Target, the UPF0125 protein RI539_03165 from Gammaproteobacteria: MDVAKTTSRGAGMMRVEVAYALPDRQTLLALEVPIGSTVEAVIKRSGILDQHPEITLDAIVVGIFSQRTTLDQIVTAHDRIEIYRPLEVDPKAQRRERAQRQRAADSSGGAA

Starting minibinder: SAVRREAYRRAKRVKDFAGRGSAGVAFQVFSEIVEQSGDERIIEAWDRAEDRAEANGESLNEFLEAFLDYLR

The predicted pose of the binder on its target:
Amino acid sequence: MDVAKTTSRGAGMMRVEVAYALPDRQTLLALEVPIGSTVEAVIKRSGILDQHPEITLDAIVVGIFSQRTTLDQIVTAHDRIEIYRPLEVDPKAQRRERAQRQRAADSSGGAA
Amino acid sequence: SAVRREAYRRAKRVKDFAGRGSAGVAFQVFSEIVEQSGDERIIEAWDRAEDRAEANGESLNEFLEAFLDYLR
């Protein structure tokens, strides 16, 4: 009987997670990786790119515990890598202008 | 406002998934919900939460929770 034995976790492996969310689908993957692995290596090893073909490494934006980082960053045990979709621009100012135009239009044309 | 209630359900689901540790994931999705909505109430809830967080020096989690509260 082949009993699975703990292999290399205490000898240079660490447990990490990769998280990705769309409005209607959220994925959390846990895996073991070698100590010294980069964010990029973890993402590739996790299989999340196969599950979400819309993610591309060319335009990927990543973080660890809500702090933006880079693909070169060395990951620490129990880190959760977060994959964001790229943003072209900070939308705060654009959202405020859009909301102001929308609010004016709704007030003149509709409610109360 | 079916649009607002649906936005709340989607945002709440993502926030629950993200928990306190992955607020950046929730922020990304919340931003998309607001950006695509065109609904004044949703955008106003976002702006109120932003204004409060800036005024009070709130964390990202506190901002997102305020948005959910105002959106409800």
């Amino acid at each position: 009987m082949d009993v699975a034995k703990t292999t290399s976790r205490g000898a240079g492996m660490m447990r990490v997670e990769v998280a990705y969310a769309l409005p209607d689908r959220q994925t959390l993957l846990a895996l073991e990786v070698p100590i010294g692995s980069t964010v990029e290596a973890v993402i590739k090893r996790s299989g999340i790119l196969d599950q979400h073909p819309e993610i591309t490494l060319d335009a990927i934006v990543v973080g660890i515990f809500s702090q933006r980082t880079t693909l070169d960053q060395i990951v620490t045990a129990h880190d959760r890598i977060e994959i964001y979709r790229p943003l072209e621009v900070d939308p705060k100012a654009q959202r405020r202008e859009r909301a102001q135009r929308q609010r004016a239009a709704d007030s003149s044309g509709g409610a109360a | 406002s079916a649009v607002r209630r649906e936005a709340y359900r989607r945002a709440k689901r993502v926030k629950d998934f993200a928990g306190r540790g992955s607020a950046g994931v929730a922020f990304q999705v919340f931003s998309e919900i607001v950006e695509q909505s065109g609904d004044e109430r949703i955008i106003e809830a976002w702006d109120r939460a932003e204004d409060r967080a800036e005024a009070n020096g709130e964390s990202l989690n506190e901002f997102l929770e305020a948005f959910l509260d105002y959106l409800r």

All structures and binding outcomes described here came from computation rather than measurement.

## Mutant 1: serine 22 to arginine

Ser22, in a binder loop, hydrogen-bonded to target Arg80 and Glu82 and rested against the latter. Compared with the starting design, its mutation to arginine was computed to be strongly negative for binding. The mutant could not be placed reliably on the target. A long, positive side chain probably fitted poorly where a small hydroxyl had sat beside Arg80. The starting design remained the running best.

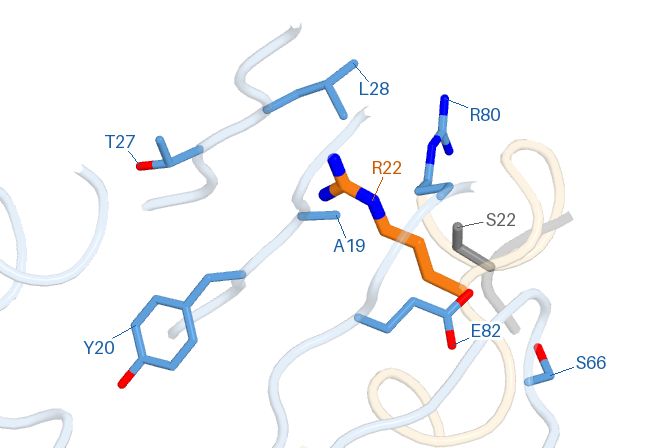
Serine 22 to arginine, overlaid on the earlier pose near target Arg80 and Glu82, with the old side chain gray, the new one orange and target residues blue. Each close-up shows one of several predicted models, with close polar atoms joined by dashes; the text follows the consensus of the predictions, so the two can differ.

## Mutant 2: glutamate 35 to lysine

Glu35, on the binder's second helix, only grazed target Pro91. With lysine there, predicted affinity declined steeply from the running best, and no dependable binding arrangement emerged. So slight a contact did not explain the loss, although the new positive charge may have been repelled by nearby target Arg95 and Arg98.

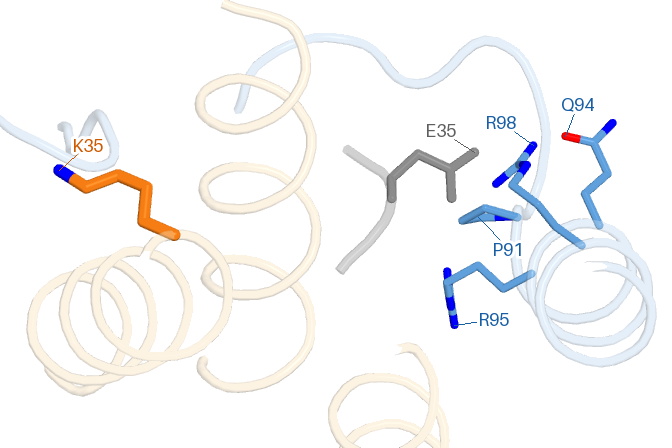
Glutamate 35 to lysine, overlaid on the earlier pose near target Pro91, Arg95 and Arg98.

## Mutant 3: arginine 10 to tryptophan

The binder's first helix was altered by putting tryptophan in place of Arg10, which lightly brushed target Pro23 and Asp24. Its modelled grip was thereby greatly loosened, and its position on the target became uncertain. A flexible, positive side chain plausibly suited the neighborhood of acidic Asp24 better than a bulky, neutral ring system.

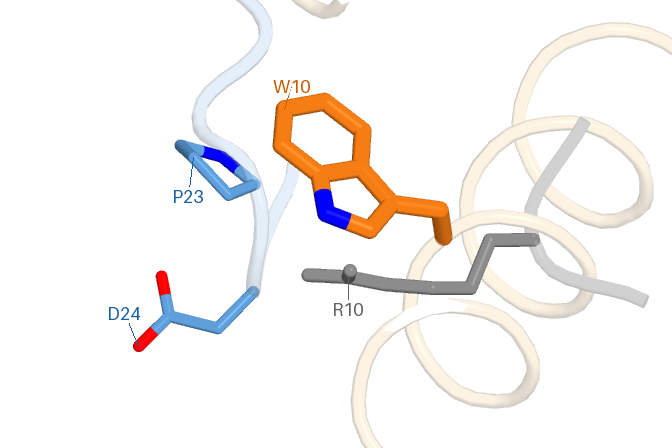
Arginine 10 to tryptophan, with target Pro23 and Asp24.

## Mutant 4: glycine 21 to aspartate, glutamate 40 to tryptophan

Binder loop residue Gly21 made only glancing contact with target Phe65, Ser66 and Glu82, while Glu40, on the third helix, had no lasting partner. Following both mutations, the binder was predicted to bind more strongly, and it became the running best.

Asp21 lay against target Phe65 and formed a backbone hydrogen bond with Ser66. Trp40 packed against target Ala99, Gln102 and Arg103, with a backbone hydrogen bond to Gln102 and a hydrogen bond to Asp106. Elsewhere, binder Val34 gained a backbone hydrogen bond with target Arg98, and binder Glu35 met target Val89 and the backbone of Asp90. Either the loop contacts or the surface buried by tryptophan could have supplied the gain.

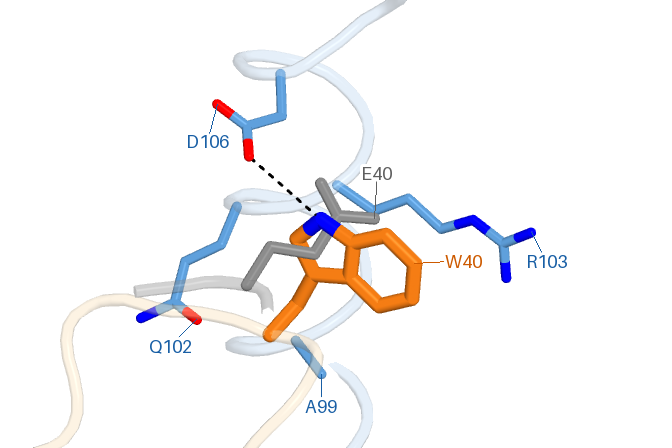
Glutamate 40 to tryptophan, with target Ala99, Gln102, Arg103 and Asp106.

## Mutant 5: valine 25 to leucine, tryptophan 40 to glutamate

Val25, on the binder's second helix, sat against target Ala21 and Glu82, and Trp40 held the patch around target Gln102. In the model, the two mutations appeared to leave the binder better at binding, and both were carried forward.

Leu25 reached target Ala19, Glu82 and Tyr84. The restored Glu40 made no sustained contact, and the hydrogen bonds from binder Val34 and Glu35 disappeared, as did a close approach between negatively charged Glu35 and target Asp90. The larger leucine probably filled the space over the target's strands better, though its effect was not isolated. The tryptophan's extensive contacts were evidently dispensable here.

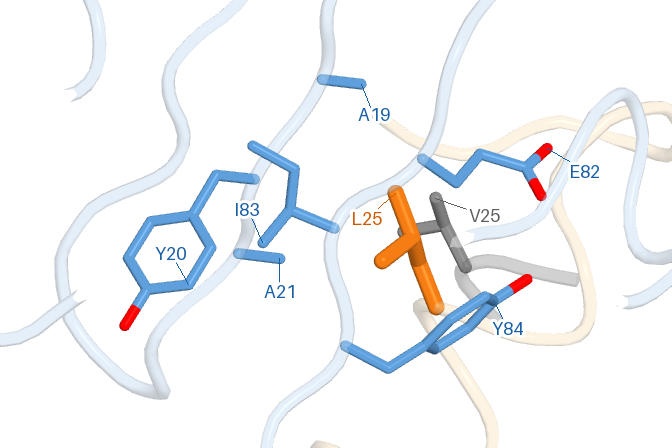
Valine 25 to leucine, with target Ala19, Ala21, Glu82 and Tyr84.

## Mutant 6: valine 14 to glutamine, phenylalanine 17 to threonine

On the binder's first helix, Val14 leaned on target Gln26, and Phe17 covered target Ala19, Gln26, Thr27 and Leu28. Against the running best, the computed effect of the pair was heavily negative for binding. No trustworthy complex resulted. Trading these hydrophobic residues for polar ones likely removed important packing, but their separate costs were unknown.

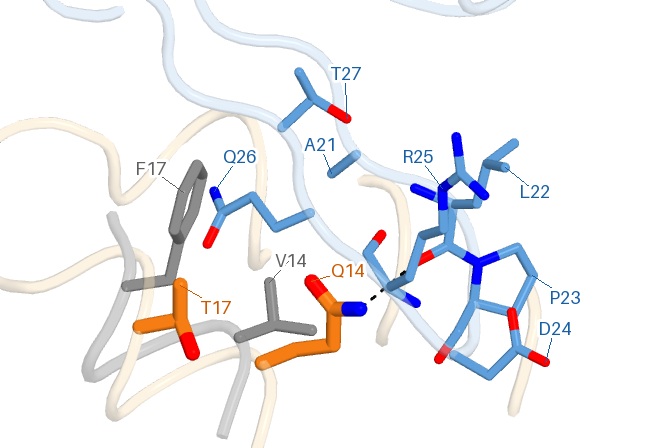
Valine 14 to glutamine and phenylalanine 17 to threonine, with target Ala21, Gln26 and Thr27.

## Mutant 7: aspartate 47 to glutamate

Asp47, on the binder's third helix, lay against target Arg95 and formed a salt bridge with it. With glutamate, predicted affinity improved over the running best, and the mutation was kept. Glu47 retained the salt bridge without the packing, and binder Glu50 also paired with Arg95. The longer side chain may have let both acids approach the arginine comfortably.

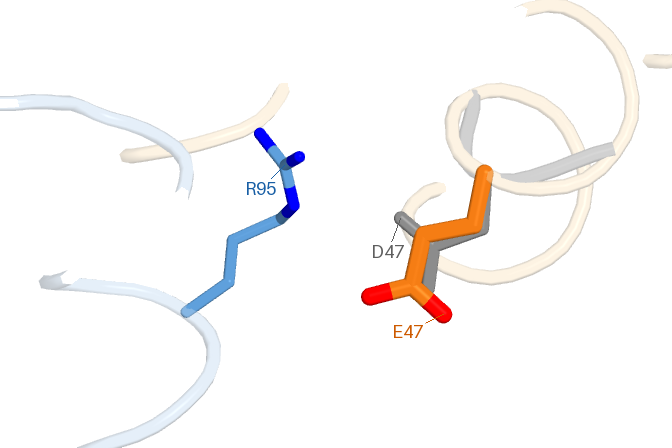
Aspartate 47 to glutamate beside target Arg95, with the old binder overlaid on the new pose.

## Mutant 8: serine 22 to glutamine, glutamate 44 to lysine

The binder was altered at Ser22, the hydrogen-bonding partner of target Arg80 and Glu82, and at Glu44, a third-helix residue with no regular contact. Its predicted hold was thereby much weakened.

Gln22 still bonded to both partners, adding packing against Arg80 and a hydrogen bond to its backbone, but binder Asp21 came away from target Phe65. Lys44 found no partner. The larger glutamine may have displaced the loop, or the charge reversal may have reduced attraction to basic target residues.

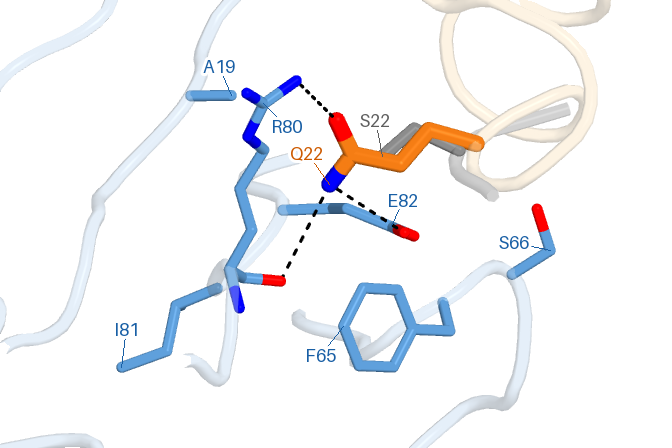
Serine 22 to glutamine, with target Phe65, Arg80 and Glu82.

## Mutant 9: phenylalanine 27 to lysine

Phe27, on the binder's second helix, had no persistent contact with the target. Following its mutation to lysine, the binder was expected to bind more strongly and became the running best. Lys27 did not engage the target either. An unfavorable approach between binder Glu6 and target Asp24 disappeared, which may have helped, but direct contacts did not explain the gain.

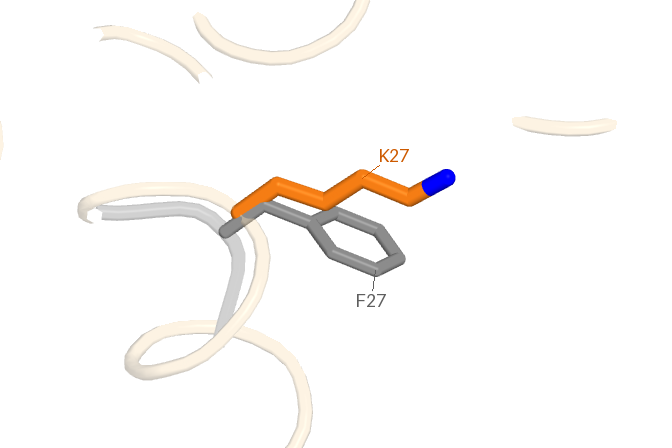
Phenylalanine 27 to lysine, with no target residue near enough to draw.

## Mutant 10: arginine 10 to histidine

In the running best, binder Arg10 now formed a salt bridge with target Asp24. In the model, histidine appeared to leave the binder worse at binding. His10 merely skimmed target Pro23, presumably being too short and too weakly charged to replace arginine. A salt bridge gained between binder Glu47 and target Arg95 did not make up the difference.

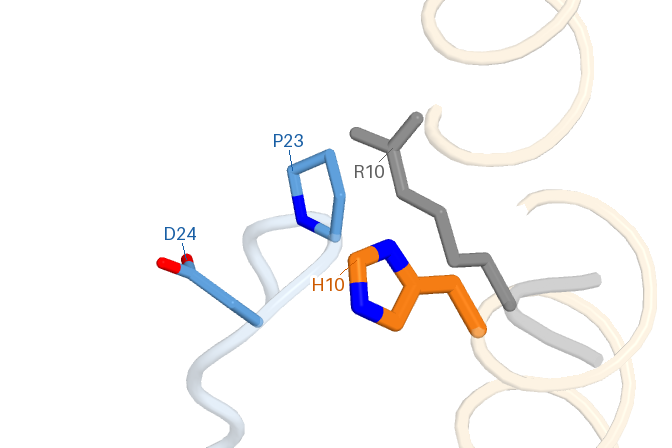
Arginine 10 to histidine, with target Pro23 and Asp24.

## Mutant 11: glutamine 28 to isoleucine, glutamate 40 to lysine

Gln28, on the binder's second helix, rested on target Tyr84 and Arg85 and hydrogen-bonded to the Arg85 backbone. Binder Glu40 had no stable partner. Relative to the running best, the mutations were computed to be sharply negative for binding, and the bound arrangement was unresolved. Isoleucine's inability to form that hydrogen bond was a plausible cause, though the charge reversal could also have contributed.

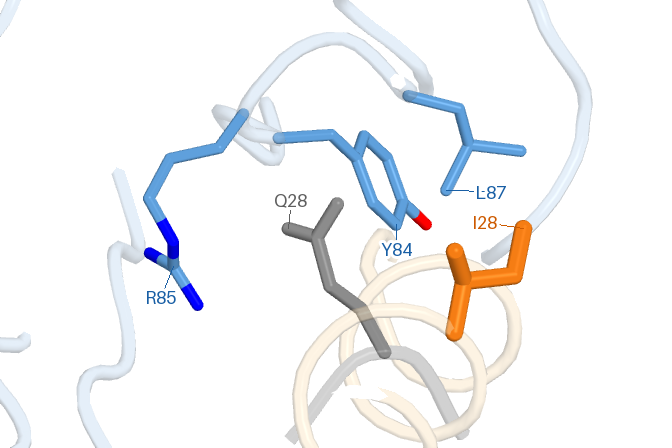
Glutamine 28 to isoleucine, overlaid on the earlier pose near target Tyr84, Arg85 and Leu87.

## Mutant 12: glutamate 35 to asparagine, isoleucine 43 to tyrosine

Neither binder Glu35 nor Ile43, on the third helix, consistently touched the target. Predicted affinity showed no real departure from the running best, and the mutations were not retained.

Asn35 hydrogen-bonded to the backbone of target Val89 and lay against Gln94, while Tyr43 met target Pro91, Arg95 and Arg98. Binder Ser31 and Val34 also settled against Pro91, but binder Glu6 again approached target Asp24. That repulsion may have offset the new contacts, or packing in this region may have been worth little.

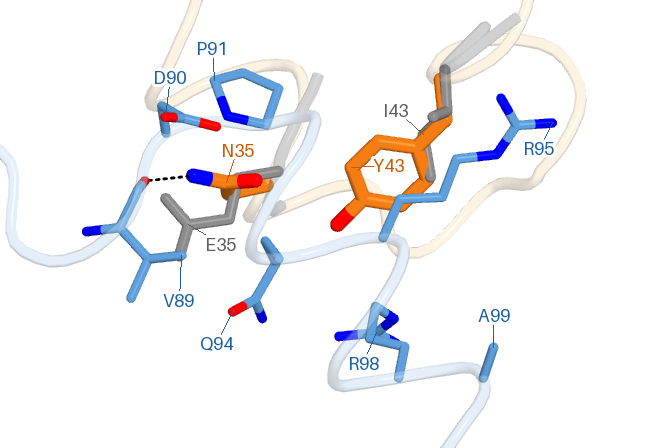
Glutamate 35 to asparagine and isoleucine 43 to tyrosine, with target Val89, Pro91, Gln94, Arg95 and Arg98.

## Mutant 13: glycine 24 to alanine, glutamate 35 to aspartate

The binder's second helix was altered at Gly24, which made a backbone hydrogen bond with target Ser66, and at the unengaged Glu35. Its modelled grip stayed about as it was, so the running best stood. Ala24 kept the bond and added packing against target Ser66 and Tyr84, while Asp35 remained unpaired. There seemed to be room for a methyl group, with no evident reward.

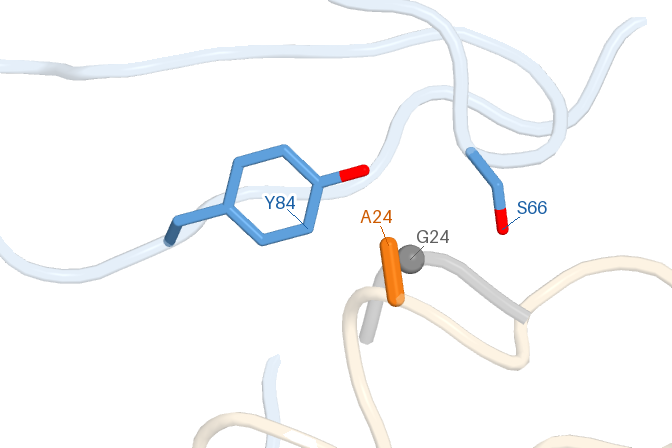
Glycine 24 to alanine, with target Ser66 and Tyr84.

## Mutant 14: valine 29 to phenylalanine, glutamate 47 to aspartate

Val29, on the binder's second helix, nestled against target Ala21 and Pro23, and binder Glu47 now paired with target Arg96. Following these mutations, the binder was predicted to bind far more weakly and had no reliable placement. The aromatic ring probably crowded a site suited to valine. Shortening residue 47 may have added to the loss, since it undid mutant 7.

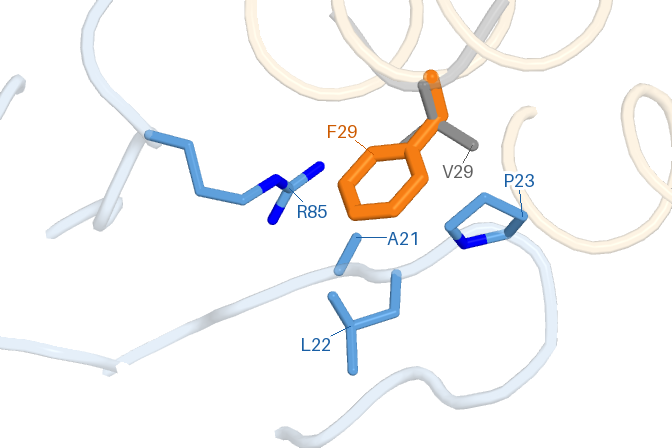
Valine 29 to phenylalanine, overlaid on the earlier pose near target Ala21, Leu22 and Pro23.

## Mutant 15: arginine 10 to tyrosine

Tyrosine replaced binder Arg10, the salt-bridge partner of target Asp24. In the model, this appeared to leave the binder much worse at binding. Tyr10 made no lasting contact. As with tryptophan and histidine, a ring apparently could not stand in for arginine's reach and charge.

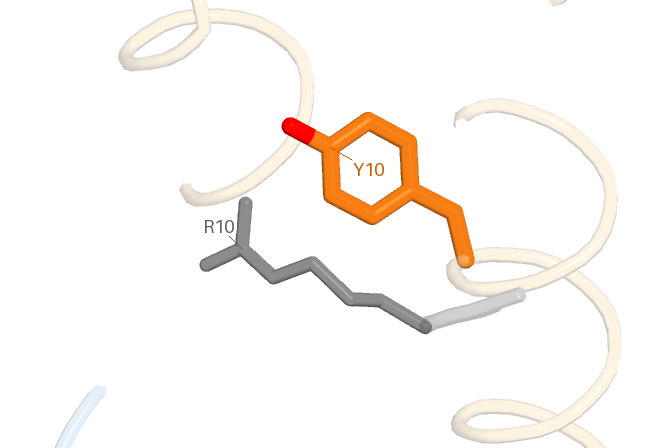
Arginine 10 to tyrosine, with the old binder overlaid on the new pose and no target residue near enough to draw.

## Mutant 16: leucine 25 to alanine

Binder Leu25 packed against target Ala19, Glu82 and Tyr84. Compared with the running best, trimming it to alanine was computed to be severely negative for binding. The mutant had no well-defined position on the target. Alanine likely left a gap in the middle of the interface, consistent with a need for hydrophobic bulk there.

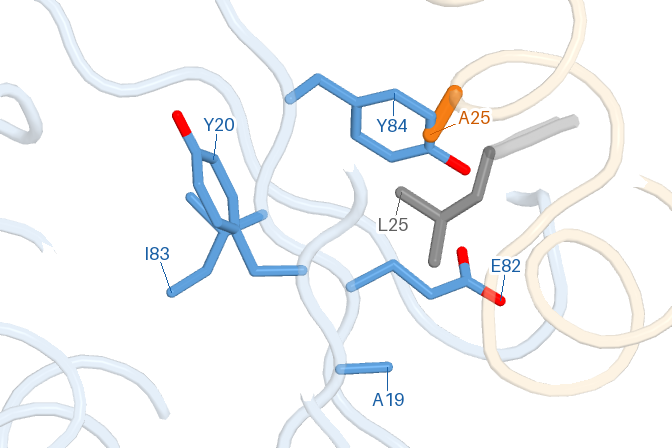
Leucine 25 to alanine, overlaid on the earlier pose near target Ala19, Glu82 and Tyr84.

## Mutant 17: phenylalanine 17 to histidine

Binder Phe17 spanned target Ala19, Ala21, Gln26, Thr27 and Leu28. With histidine, predicted affinity declined from the running best. His17 still touched Gln26, Thr27 and Leu28 but lost the alanines, while binder Glu35 gained a salt bridge with target Arg98. The smaller, more polar ring probably covered the nonpolar patch less well.

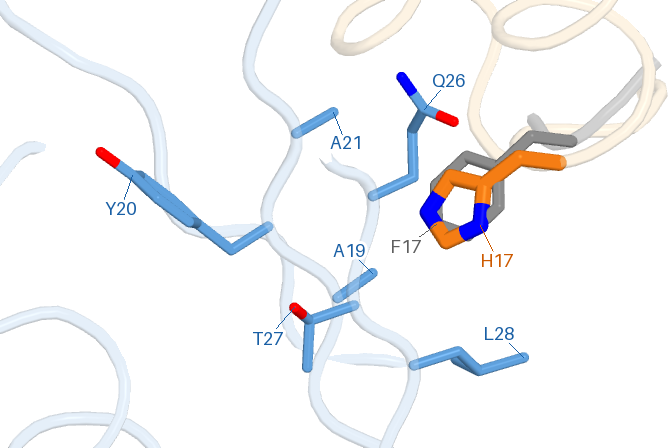
Phenylalanine 17 to histidine, with target Ala19, Ala21, Gln26, Thr27 and Leu28.

## Mutant 18: valine 14 to leucine, alanine 23 to aspartate

The binder was altered at Val14, which touched target Gln26, and at second-helix Ala23, which made a backbone hydrogen bond with target Ser66. Its computed grip was thereby greatly loosened. Leu14 and Asp23 preserved those interactions, so the contacts gave no explanation. Crowding by leucine and the cost of partly burying aspartate were both possible.

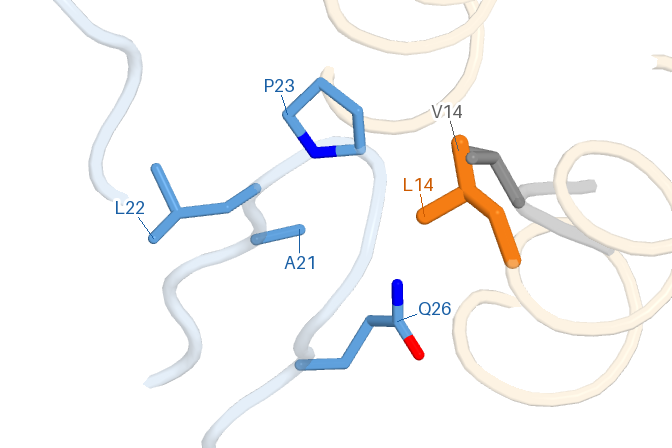
Valine 14 to leucine, with target Pro23 and Gln26.

## Mutant 19: arginine 10 to leucine, aspartate 21 to lysine

Binder Arg10 paired with target Asp24, and binder Asp21 lay against target Phe65 with a backbone hydrogen bond to Ser66. Following both mutations, the binder was expected to bind much more weakly. Its placement was too uncertain to assign contacts. Leucine could not form the salt bridge, and lysine may have been repelled by nearby target Arg80, so either could have been responsible.

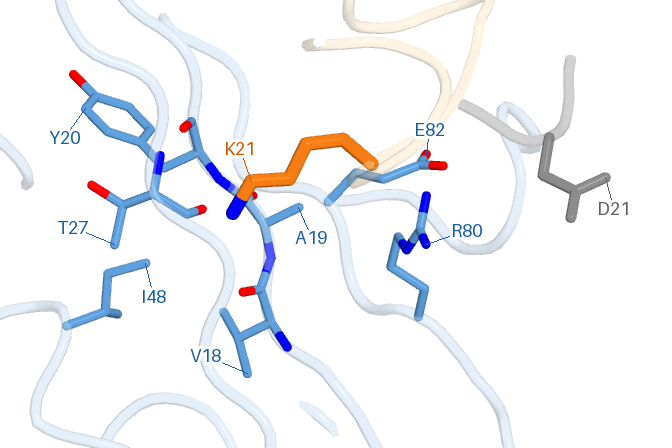
Aspartate 21 to lysine, overlaid on the earlier pose near target Arg80 and Glu82.

## The final design and what the predictions favored

The best design overall was mutant 9: SAVRREAYRRAKRVKDFAGRDSAGLAKQVFSEIVEQSGDERIIEAWERAEDRAEANGESLNEFLEAFLDYLR

It carried glycine 21 to aspartate, valine 25 to leucine, phenylalanine 27 to lysine and aspartate 47 to glutamate. It was predicted to bind far better than the starting design, with a confidently modelled interface.

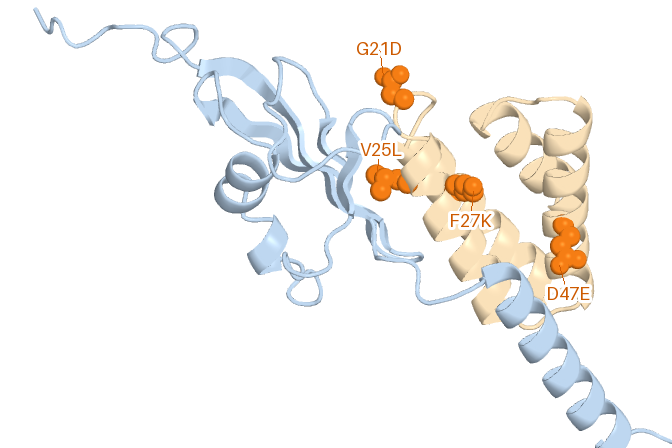
The final complex, with the target pale blue, the binder pale orange and side chains that differ from the start as orange spheres.

The predictions favored closely fitted hydrophobic residues over the target's strands: phenylalanine at binder position 17, leucine at 25 and, on the evidence of paired mutations only, compact valines at 14 and 29.

Around these, they favored specific polar contacts. Binder Asp21, Ala23 and Gly24 made backbone hydrogen bonds with target Ser66, a small serine at 22 joined target Arg80 and Glu82, and binder Gln28 reached the backbone of target Arg85. Long, oppositely charged side chains completed the interface, with binder Arg10 against target Asp24, binder Glu32 against target Arg85, and binder Glu47 against target Arg95 or Arg96. Lysine was preferred to phenylalanine at binder position 27 without touching the target.

The predictions argued against rings at binder position 10, smaller or more polar residues at 17, alanine at 25, long side chains at 22 and lysine at 35. Extra packing along target Val89 to Asp106 brought no dependable benefit, so the preferred binder was one that preserved the central fit and the charge pairs around it.